Q: The target is a bacterial protein containing a polymerase beta nucleotidyltransferase domain, and the sequence may cover just that domain.

Target: MAIKDTIEMVKDKIVHAVSPDKIILFGSQATGMATEESDIDMLVIWNSALNAHQRNMFLSRLFPGRDFSLDIFAFTNEESDKLKNVPGTILYEAFHNGIVIYG

Starting nanobody: QVQLQESGGGLVQPGGSLRLSCAASGFTVRLISERWYRQAPGEEREFVAFINADGSDINYADSVKGRFTISRDNGKNTLYLQMNSLKPEDTAVYFCVAVDSLGYRSWGQGTQVTVSS

Predicted complex (target, then binder):
């Protein structure tokens, strides 16, 4: 499966499961530095009563037994607004160097 | 922010084994993902292995699948990489990386693994 199709499938499954406000692809896949074996990194903006640990566990469990590298990070709008301009966070990286792929 | 320290690197012959450790300290929040990366001289940093917070999701790069095993000791806050059947191509500085529940990413300083006769 081509990497673009994998990204689309992952996006679609997340959207179906949690109806997020936004999904941002970031890291090497977003900057054009990716190889065929590079990670897929996604920030999911999802307003949930779950805490950050619970949100991330829920999303990581959507893709059991996968043969591709995937890192999914789920934060609320409030959390992301606090951190999107703070260097050293994944929110900074996603909002400044990422590509919005949903929302 | 979490502080990460790798250990267990060294010089080993082809076909040998090493076990890398990554001790996590200095944090007040939970980690949400942990990874091993490696970087050989003159090359881009390469994904090696991933484990999620509860160990229910584990993934490997094709180049190490079947030879390397990632694991974590929940009681010791320590991430491991068991490396078997080592090849000269595995020679690199190995880094552990974690993201905490506040979104901060931390890198260890790296540990050198050298596979040569």
């Amino acid at each position: 499966m081509a990497i673009k199709d994998t990204i689309e499938m992952v996006k679609d499954k997340i959207v179906h499961a949690v109806s997020p406000d936004k999904i941002i692809l970031f890291g090497s896949q977003a900057t054009g530095m990716a190889t065929e074996e590079s990670d897929i990194d996604m920030l999911v903006i999802w307003n949930s009563a779950l805490n950050a640990h619970q949100r991330n566990m829920f999303l990581s469990r959507l893709f059991p037994g996968r043969d591709f590298s995937l890192d999914i990070f789920a934060f609320t709008n409030e959390e992301s607004d606090k951190l999107k301009n703070v260097p050293g966070t994944i929110l900074y990286e996603a909002f400044h160097n990422g590509i919005v792929i949903y929302g | 922010q979490v502080q990460l320290q790798e250990s267990g690197g060294g010089l080993v012959q082809p076909g040998g084994s090493l076990r890398l450790s990554c001790a996590a300290s200095g944090f007040t929040v939970r980690l949400i993902s942990e990874r091993w990366y490696r970087q050989a001289p003159g090359e881009e940093r390469e994904f090696v292995a991933f484990i999620n917070a509860d160990g229910s999701d584990i993934n490997y790069a094709d180049s190490v699948k079947g030879r390397f095993t990632i694991s974590r000791d929940n009681g010791k806050n320590t991430l491991y990489l068991q490396m078997n059947s080592l090849k000269p191509e595995d020679t690199a500085v190995y880094f552990c990386v974690a993201v905490d529940s506040l979104g901060y990413r931390s890198w260890g300083q790296g540990t050198q693994v050298t596979v040569s006769s």

What kind of site does the nanobody face?

A: It faces strands, loops and helices that mix charged and hydrophobic side chains. None of these binders has been made or assayed; structures and binding effects alike are predictions. Numbering runs sequentially along each chain, not by an antibody scheme. Substitutions are always in the binder, and each mutant is built on and compared with the incumbent, the best design so far.

Q: Binder I32 rests against target N56 and F73, F50 grazes target R66, L70 and D71, and L102 brushes target F75 and L83. How does the mutant with I32K, F50T and L102W fare?

A: It fares far worse in the prediction, with no reliable pose. A charge beside target F73 may be costly, but the three substitutions cannot be separated.

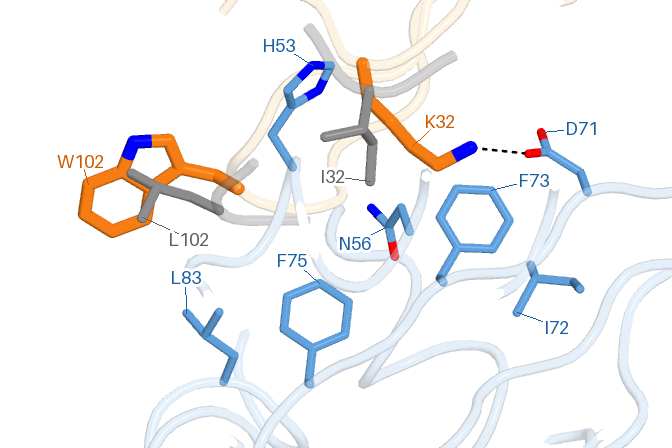
I32K and L102W near target N56, F73, F75 and L83, with old side chains gray, new ones orange and target residues blue. Dashes in these pictures mark polar contacts in a single prediction; the description keeps to bonds found in a majority of the models.

Q: Binder D54 lies against target M57 and forms a salt bridge with R61. Binder R105 pairs with target E93, leans on I90 and makes a backbone hydrogen bond with G88. Is the binder improved by D54Y with R105Y?

A: It appears not; predicted binding worsens greatly. No dependable pose emerges, plausibly because neither tyrosine can maintain a salt bridge.

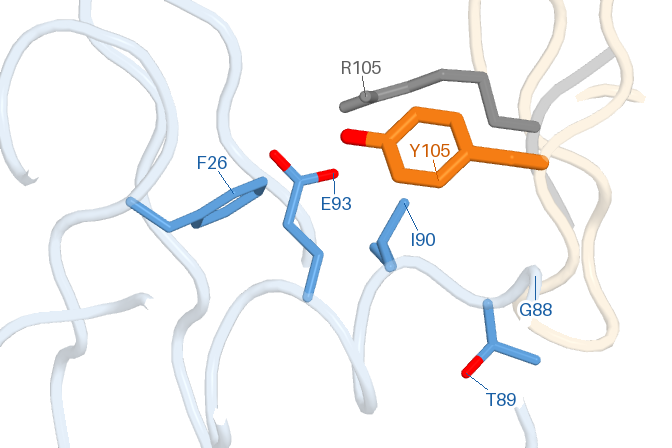
R105Y beside target G88, I90 and E93.

Q: In CDR1, R30 lies against target H53 and hydrogen-bonds to it, while L31 only grazes it. Are R30S and L31I together predicted to strengthen or weaken binding?

A: Neither; predicted binding stays about the same, and the incumbent remains. Binder S30 keeps both interactions, and I31 makes a backbone hydrogen bond to target H53. The arginine's length and charge seem dispensable here.

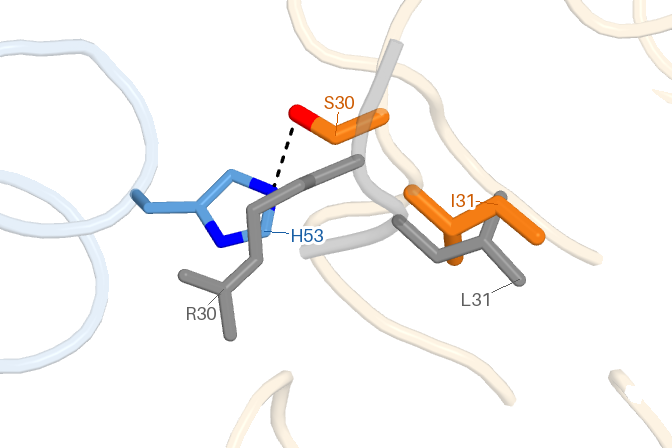
R30S and L31I next to target H53.

Q: Binder R35 forms salt bridges with target D39 and D71, I32 touches target N56 and F73, and R105 pairs with target E93. If I32L, R35L and R105W go in, what happens to binding?

A: Predicted binding falls steeply, and the binder's placement becomes uncertain. Removing positive charges that face target acids is the likely cause, though no single substitution can be blamed.

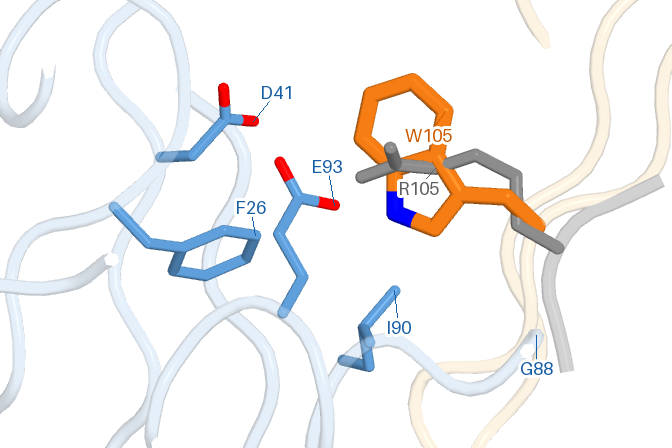
R105W laid onto the earlier design's pose, near target F26, D41, I90 and E93.

Q: How does D54S with S101A compare with the incumbent? Binder D54 meets target M57 and R61, while S101 skims target A52 and F75.

A: It is predicted to fare worse, without a trustworthy pose. Serine is polar but neutral, so the loss may come from leaving target R61 without its charged partner.

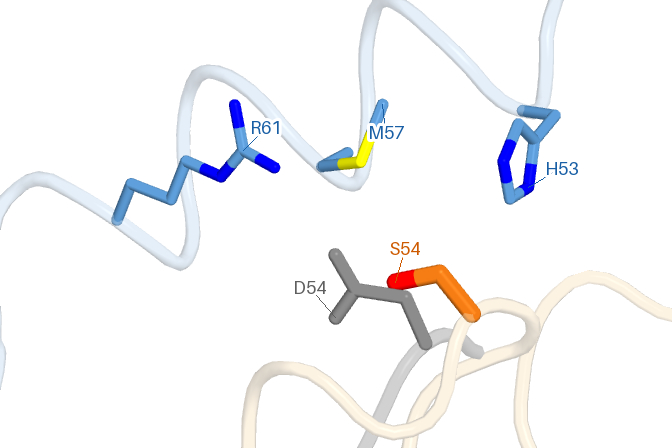
D54S near target H53, M57 and R61.

Q: Does D54T alone, at that same contact with target M57 and R61, improve the binder?

A: Apparently not; computed binding is far worse, and no clear pose remains. This isolates position 54 and suggests that the incumbent relies on its negative charge. Threonine's branching may add a penalty of its own.

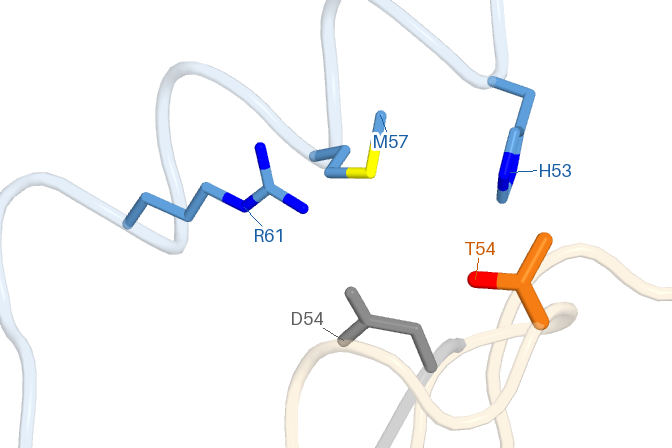
D54T near target H53, M57 and R61.

Q: L31F replaces a light touch on target H53, and D54S replaces the partner of target R61. Is the pair expected to strengthen or weaken binding?

A: It is expected to weaken it, leaving the pose unresolved. Both mutants containing D54S lose ground, which points toward the missing salt bridge without clearing L31F.

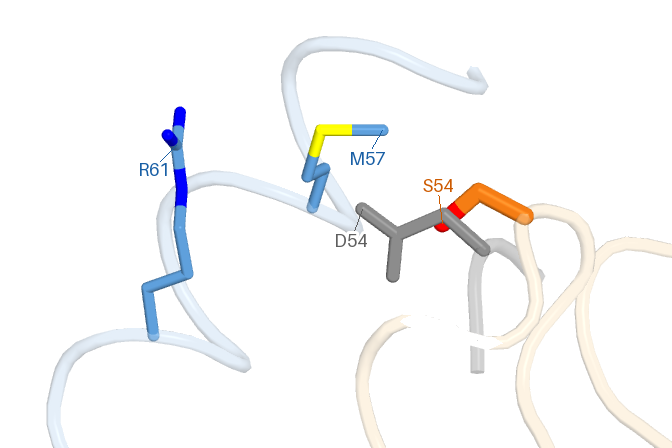
D54S beside target M57 and R61.

Q: In CDR3, Y104 sits against target T89. What happens to binding with Y104Q?

A: Modelled binding decreases, and there is no firm pose to read contacts from. Glutamine may offer this target loop less packing surface than a larger side chain does.

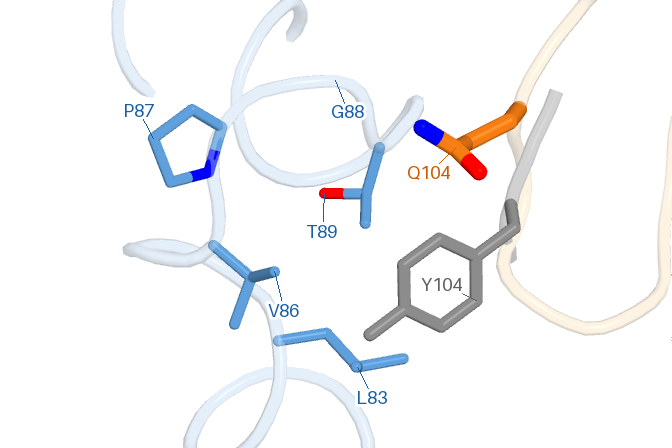
Y104Q by target V86, P87, G88 and T89.

Q: Binder F50 brushes target R66, L70 and D71, N52 hydrogen-bonds to target S60, and R105 engages target G88, I90 and E93. How do F50W, N52H and R105K fare together?

A: They are predicted to fare worse, with an uncertain pose. Lysine preserves the positive charge, so the bulkier CDR2 residues may be responsible, but nothing isolates them.

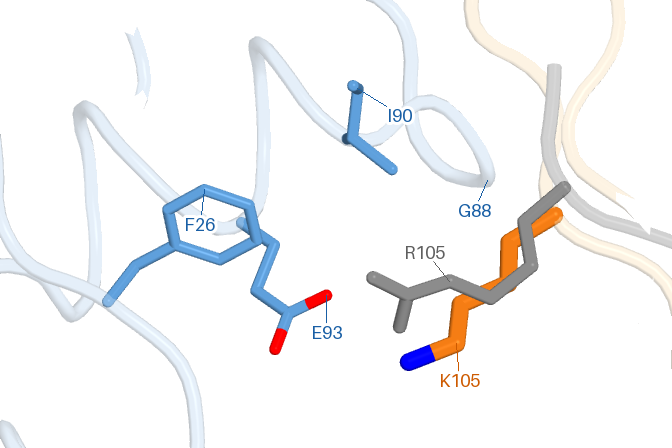
R105K near target G88, I90 and E93.

Q: Is the binder improved by Y104R, which replaces the ring resting on target T89?

A: It appears not; predicted binding hardly changes, so the starting design is still the incumbent. The arginine only grazes target G88 and T89, and binder R35 loses its packing against target D71. A ring seems optional here, perhaps because arginine is also large, though these sparse contacts do not explain its advantage over glutamine.

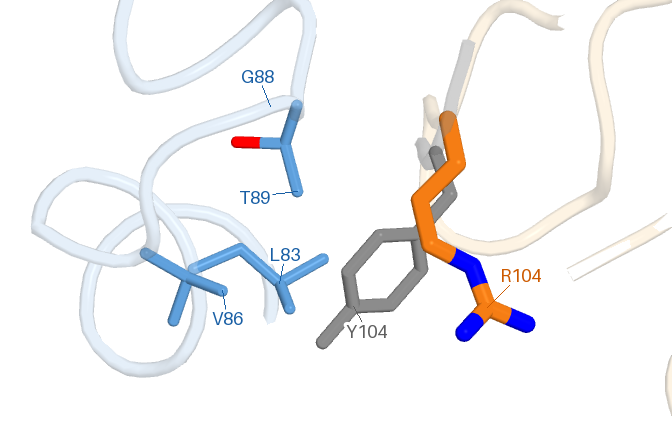
Y104R by target L83, V86, G88 and T89.

Q: Binder A53 skims target H53 and M57, D54 pairs with target R61, and L102 lightly touches target F75 and L83. Would A53G, D54S and L102G strengthen or weaken binding?

A: They are predicted to weaken it, and the pose is unreliable. The salt bridge is again a suspect, and the glycines may also loosen their loops.

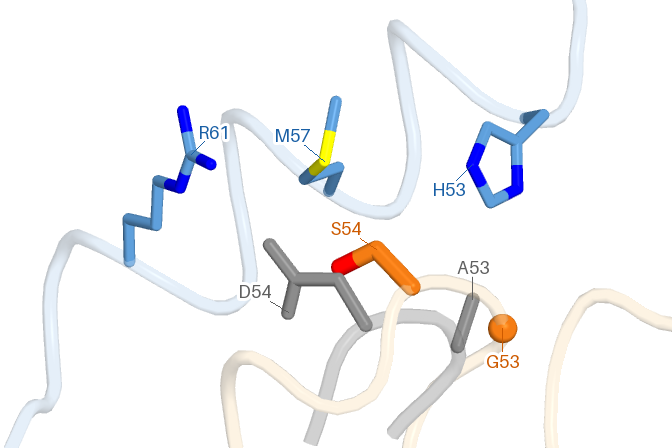
D54S and A53G near target H53, M57 and R61.

Q: Suppose R105N alone replaces the arginine that lies on target I90 and pairs with E93. What happens to binding?

A: Computed binding drops sharply, with no convincing pose. Asparagine is short and neutral, so the position probably needs reach, positive charge or both.

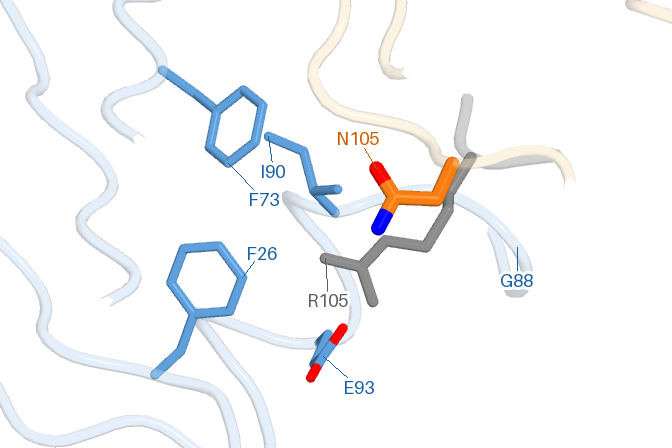
R105N laid onto the earlier design's pose, near target G88, I90 and E93.

Q: Binder G103 shares a backbone-to-backbone hydrogen bond with target I90. How does G103Y fare against the incumbent?

A: It fares better in the prediction and becomes the incumbent. The tyrosine keeps that bond and nestles against target F75, L83, I90 and L91, probably filling hydrophobic space that glycine leaves empty. Elsewhere, binder R35 gains a hydrogen bond to target S69 and E44 meets target T35, although D62 comes near the like-charged target D67. Binder R30 lets go of target H53, and I32 of target N56.

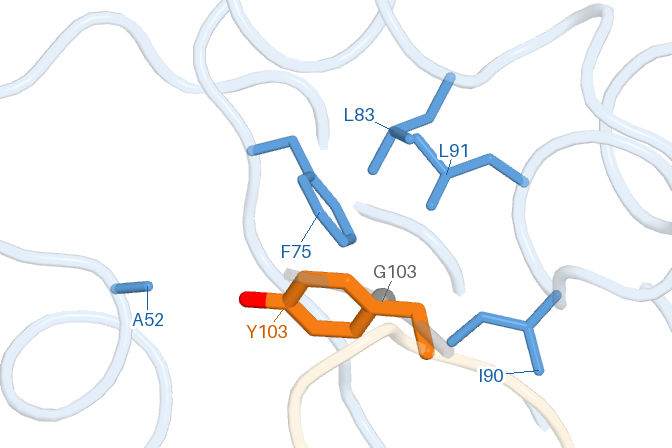
G103Y among target F75, L83, I90 and L91.

Q: With that tyrosine against target F75, L83, I90 and L91, is Y103R an improvement?

A: It seems not; predicted binding is much worse, and the pose is no longer dependable. Bulk alone looks insufficient, presumably because a charge is expensive to bury among hydrophobic side chains.

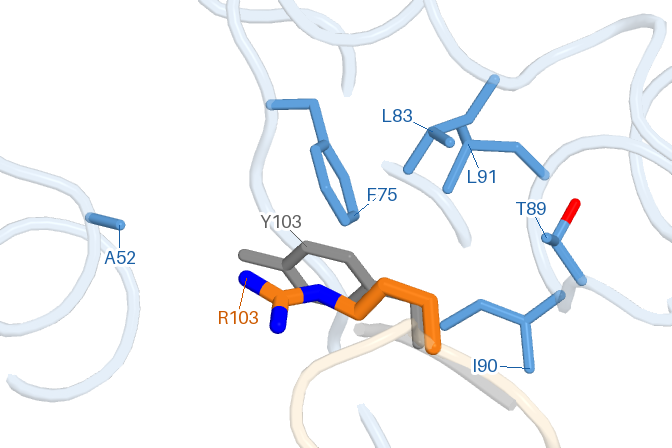
Y103R among target F75, L83, I90 and L91.

Q: Binder D57 pairs with target R66, Y103 occupies the hydrophobic patch, and R105 now bridges to target D41 and E93. Do D57P, Y103L and R105Y strengthen or weaken binding?

A: They are predicted to weaken it greatly, giving no settled pose. Lost salt bridges could account for that, so it remains open whether leucine alone suits position 103.

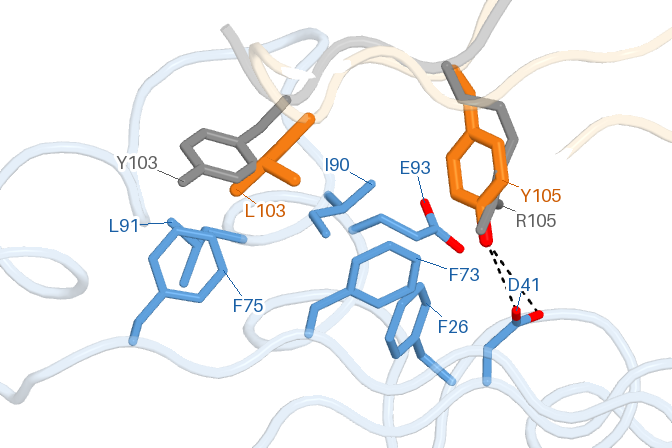
Y103L and R105Y near target D41, F75, I90 and E93.

Q: Binder N52 now just brushes target M57, while D57 holds target R66 and Y103 covers target F75 and its neighbors. What happens with N52D, D57I and Y103D?

A: Expected binding decreases steeply, and the placement is unclear. An acid in the hydrophobic patch and the loss of target R66's partner are both plausible causes.

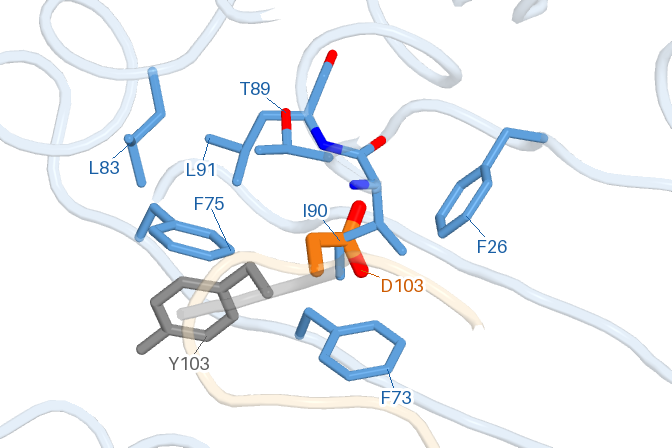
Y103D laid onto the earlier design's pose, among target F75, L83, I90 and L91.

Q: Binder R35 now forms salt bridges with target D39, D41 and D71 and a hydrogen bond with S69. Binder L102 grazes target T89. How does R35K with L102D fare?

A: It is predicted to fare better, and both substitutions join Y103 in the incumbent. K35 keeps those salt bridges and presses against target D39 and D71, while D102 only skims target L83 and T89. Binder N59, A61 and Y104 gain packing against target S69, E37 and V86 respectively, though other contacts go, including N59's hydrogen bond to the backbone of target R66. Lysine may fit the acidic cluster more neatly, but the gain belongs to the pair.

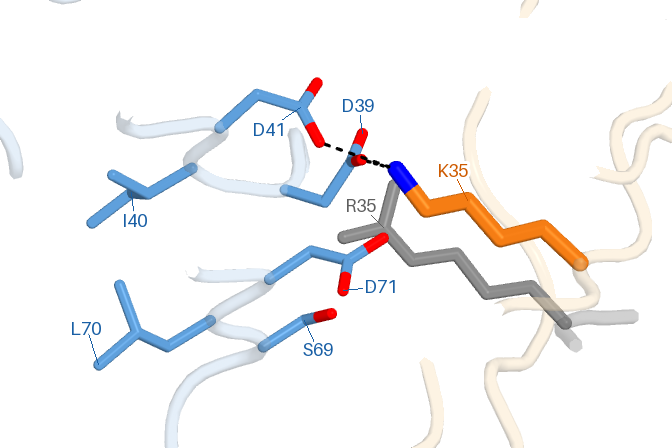
R35K facing target D39, D41, S69 and D71.

Q: Binder Y103 contacts target F75, I90 and L91, Y104 lies along target V86, G88 and T89, and R105 engages target G88, I90 and E93. Do Y103F, Y104F and R105K improve the binder?

A: It appears so; predicted binding improves, and this mutant becomes the incumbent. F103 touches target L83 in place of L91 and keeps the backbone bond to target I90, while F104 and K105 retain their predecessors' contacts. Shedding hydroxyls may suit this largely nonpolar surface, but such similar contacts do not identify which substitution helps.

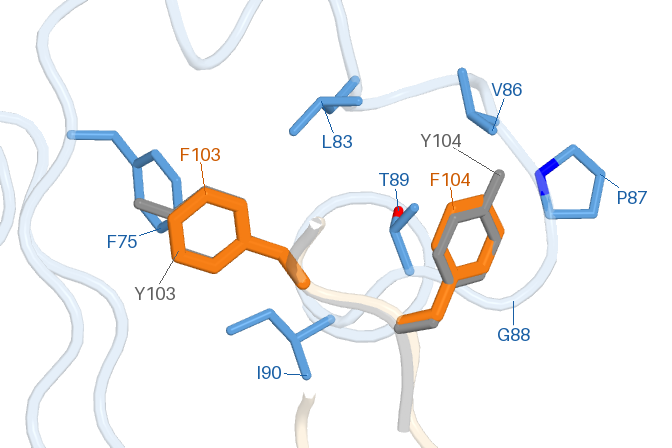
Y103F and Y104F against target F75, L83, V86, T89 and I90.

Q: Binder S33 hydrogen-bonds to target D71 and touches F73. Binder K35 pairs with target D39 and D41, and N59 rests on target F68 and S69. Are S33P, K35T and N59F predicted to strengthen or weaken binding?

A: They are predicted to weaken it severely, with no credible pose. Proline lacks serine's hydrogen-bond donors and threonine lacks lysine's charge, which probably leaves the target's acidic cluster poorly satisfied. The effect of N59F cannot be separated out.

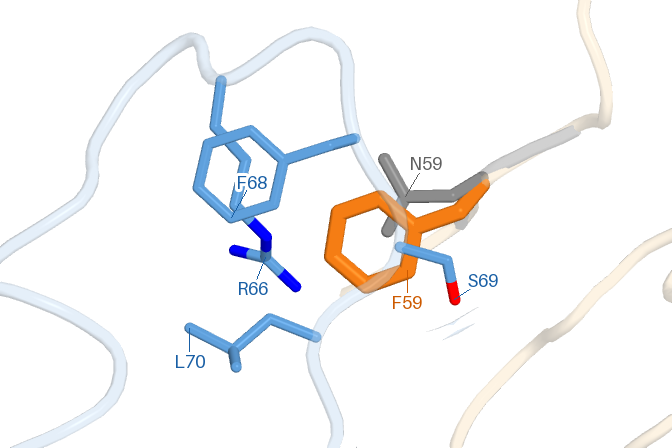
N59F laid onto the earlier design's pose, near target R66, F68, S69 and L70.

Q: Which design comes out best overall?

A: The one carrying R35K, L102D, G103F, Y104F and R105K. It is predicted to bind far better than the starting design, and its interface is modelled with confidence.

Final sequence: QVQLQESGGGLVQPGGSLRLSCAASGFTVRLISEKWYRQAPGEEREFVAFINADGSDINYADSVKGRFTISRDNGKNTLYLQMNSLKPEDTAVYFCVAVDSDFFKSWGQGTQVTVSS

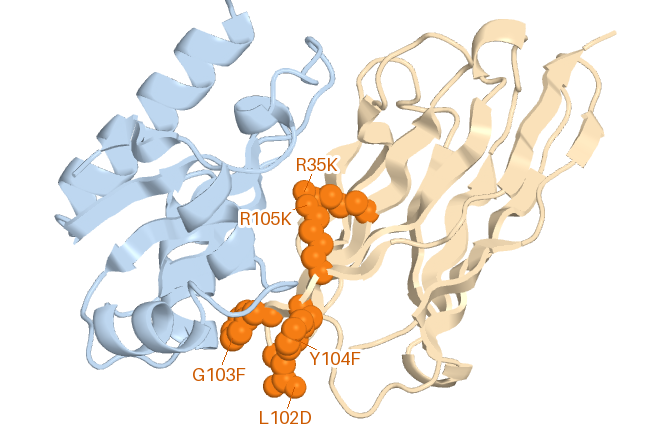
The whole final complex, with the target pale blue, the binder pale orange and side chains that differ from the start as orange spheres.

Q: What does this target want from a binder?

A: The predictions favor an aromatic ring at binder position 103, set against target F75, L83 and I90, with CDR3 backbone hydrogen bonds to target G88 and I90. They favor positive charges at 35, facing target D39 and D41, and at 105, facing target E93. Lysine serves at both, although its advantage over arginine is never isolated. Position 104 suits a large side chain along target V86, G88 and T89.

Around these, binder S33 hydrogen-bonds to target D71, Y37 to target D39, and D57 pairs with target R66, while I32 and V99 cover target F73. None of those is varied alone. Binder D54 matters in the starting pose and is prudent to keep, though it is not among the final contacts.

The predictions disfavor charge at 103, glutamine at 104, and mutants that neutralize 35, 54, 57 or 105, with the evidence for 35 and 57 coming only from combined substitutions. Overall, they favor filling the hydrophobic patch while preserving the charge pairs around it.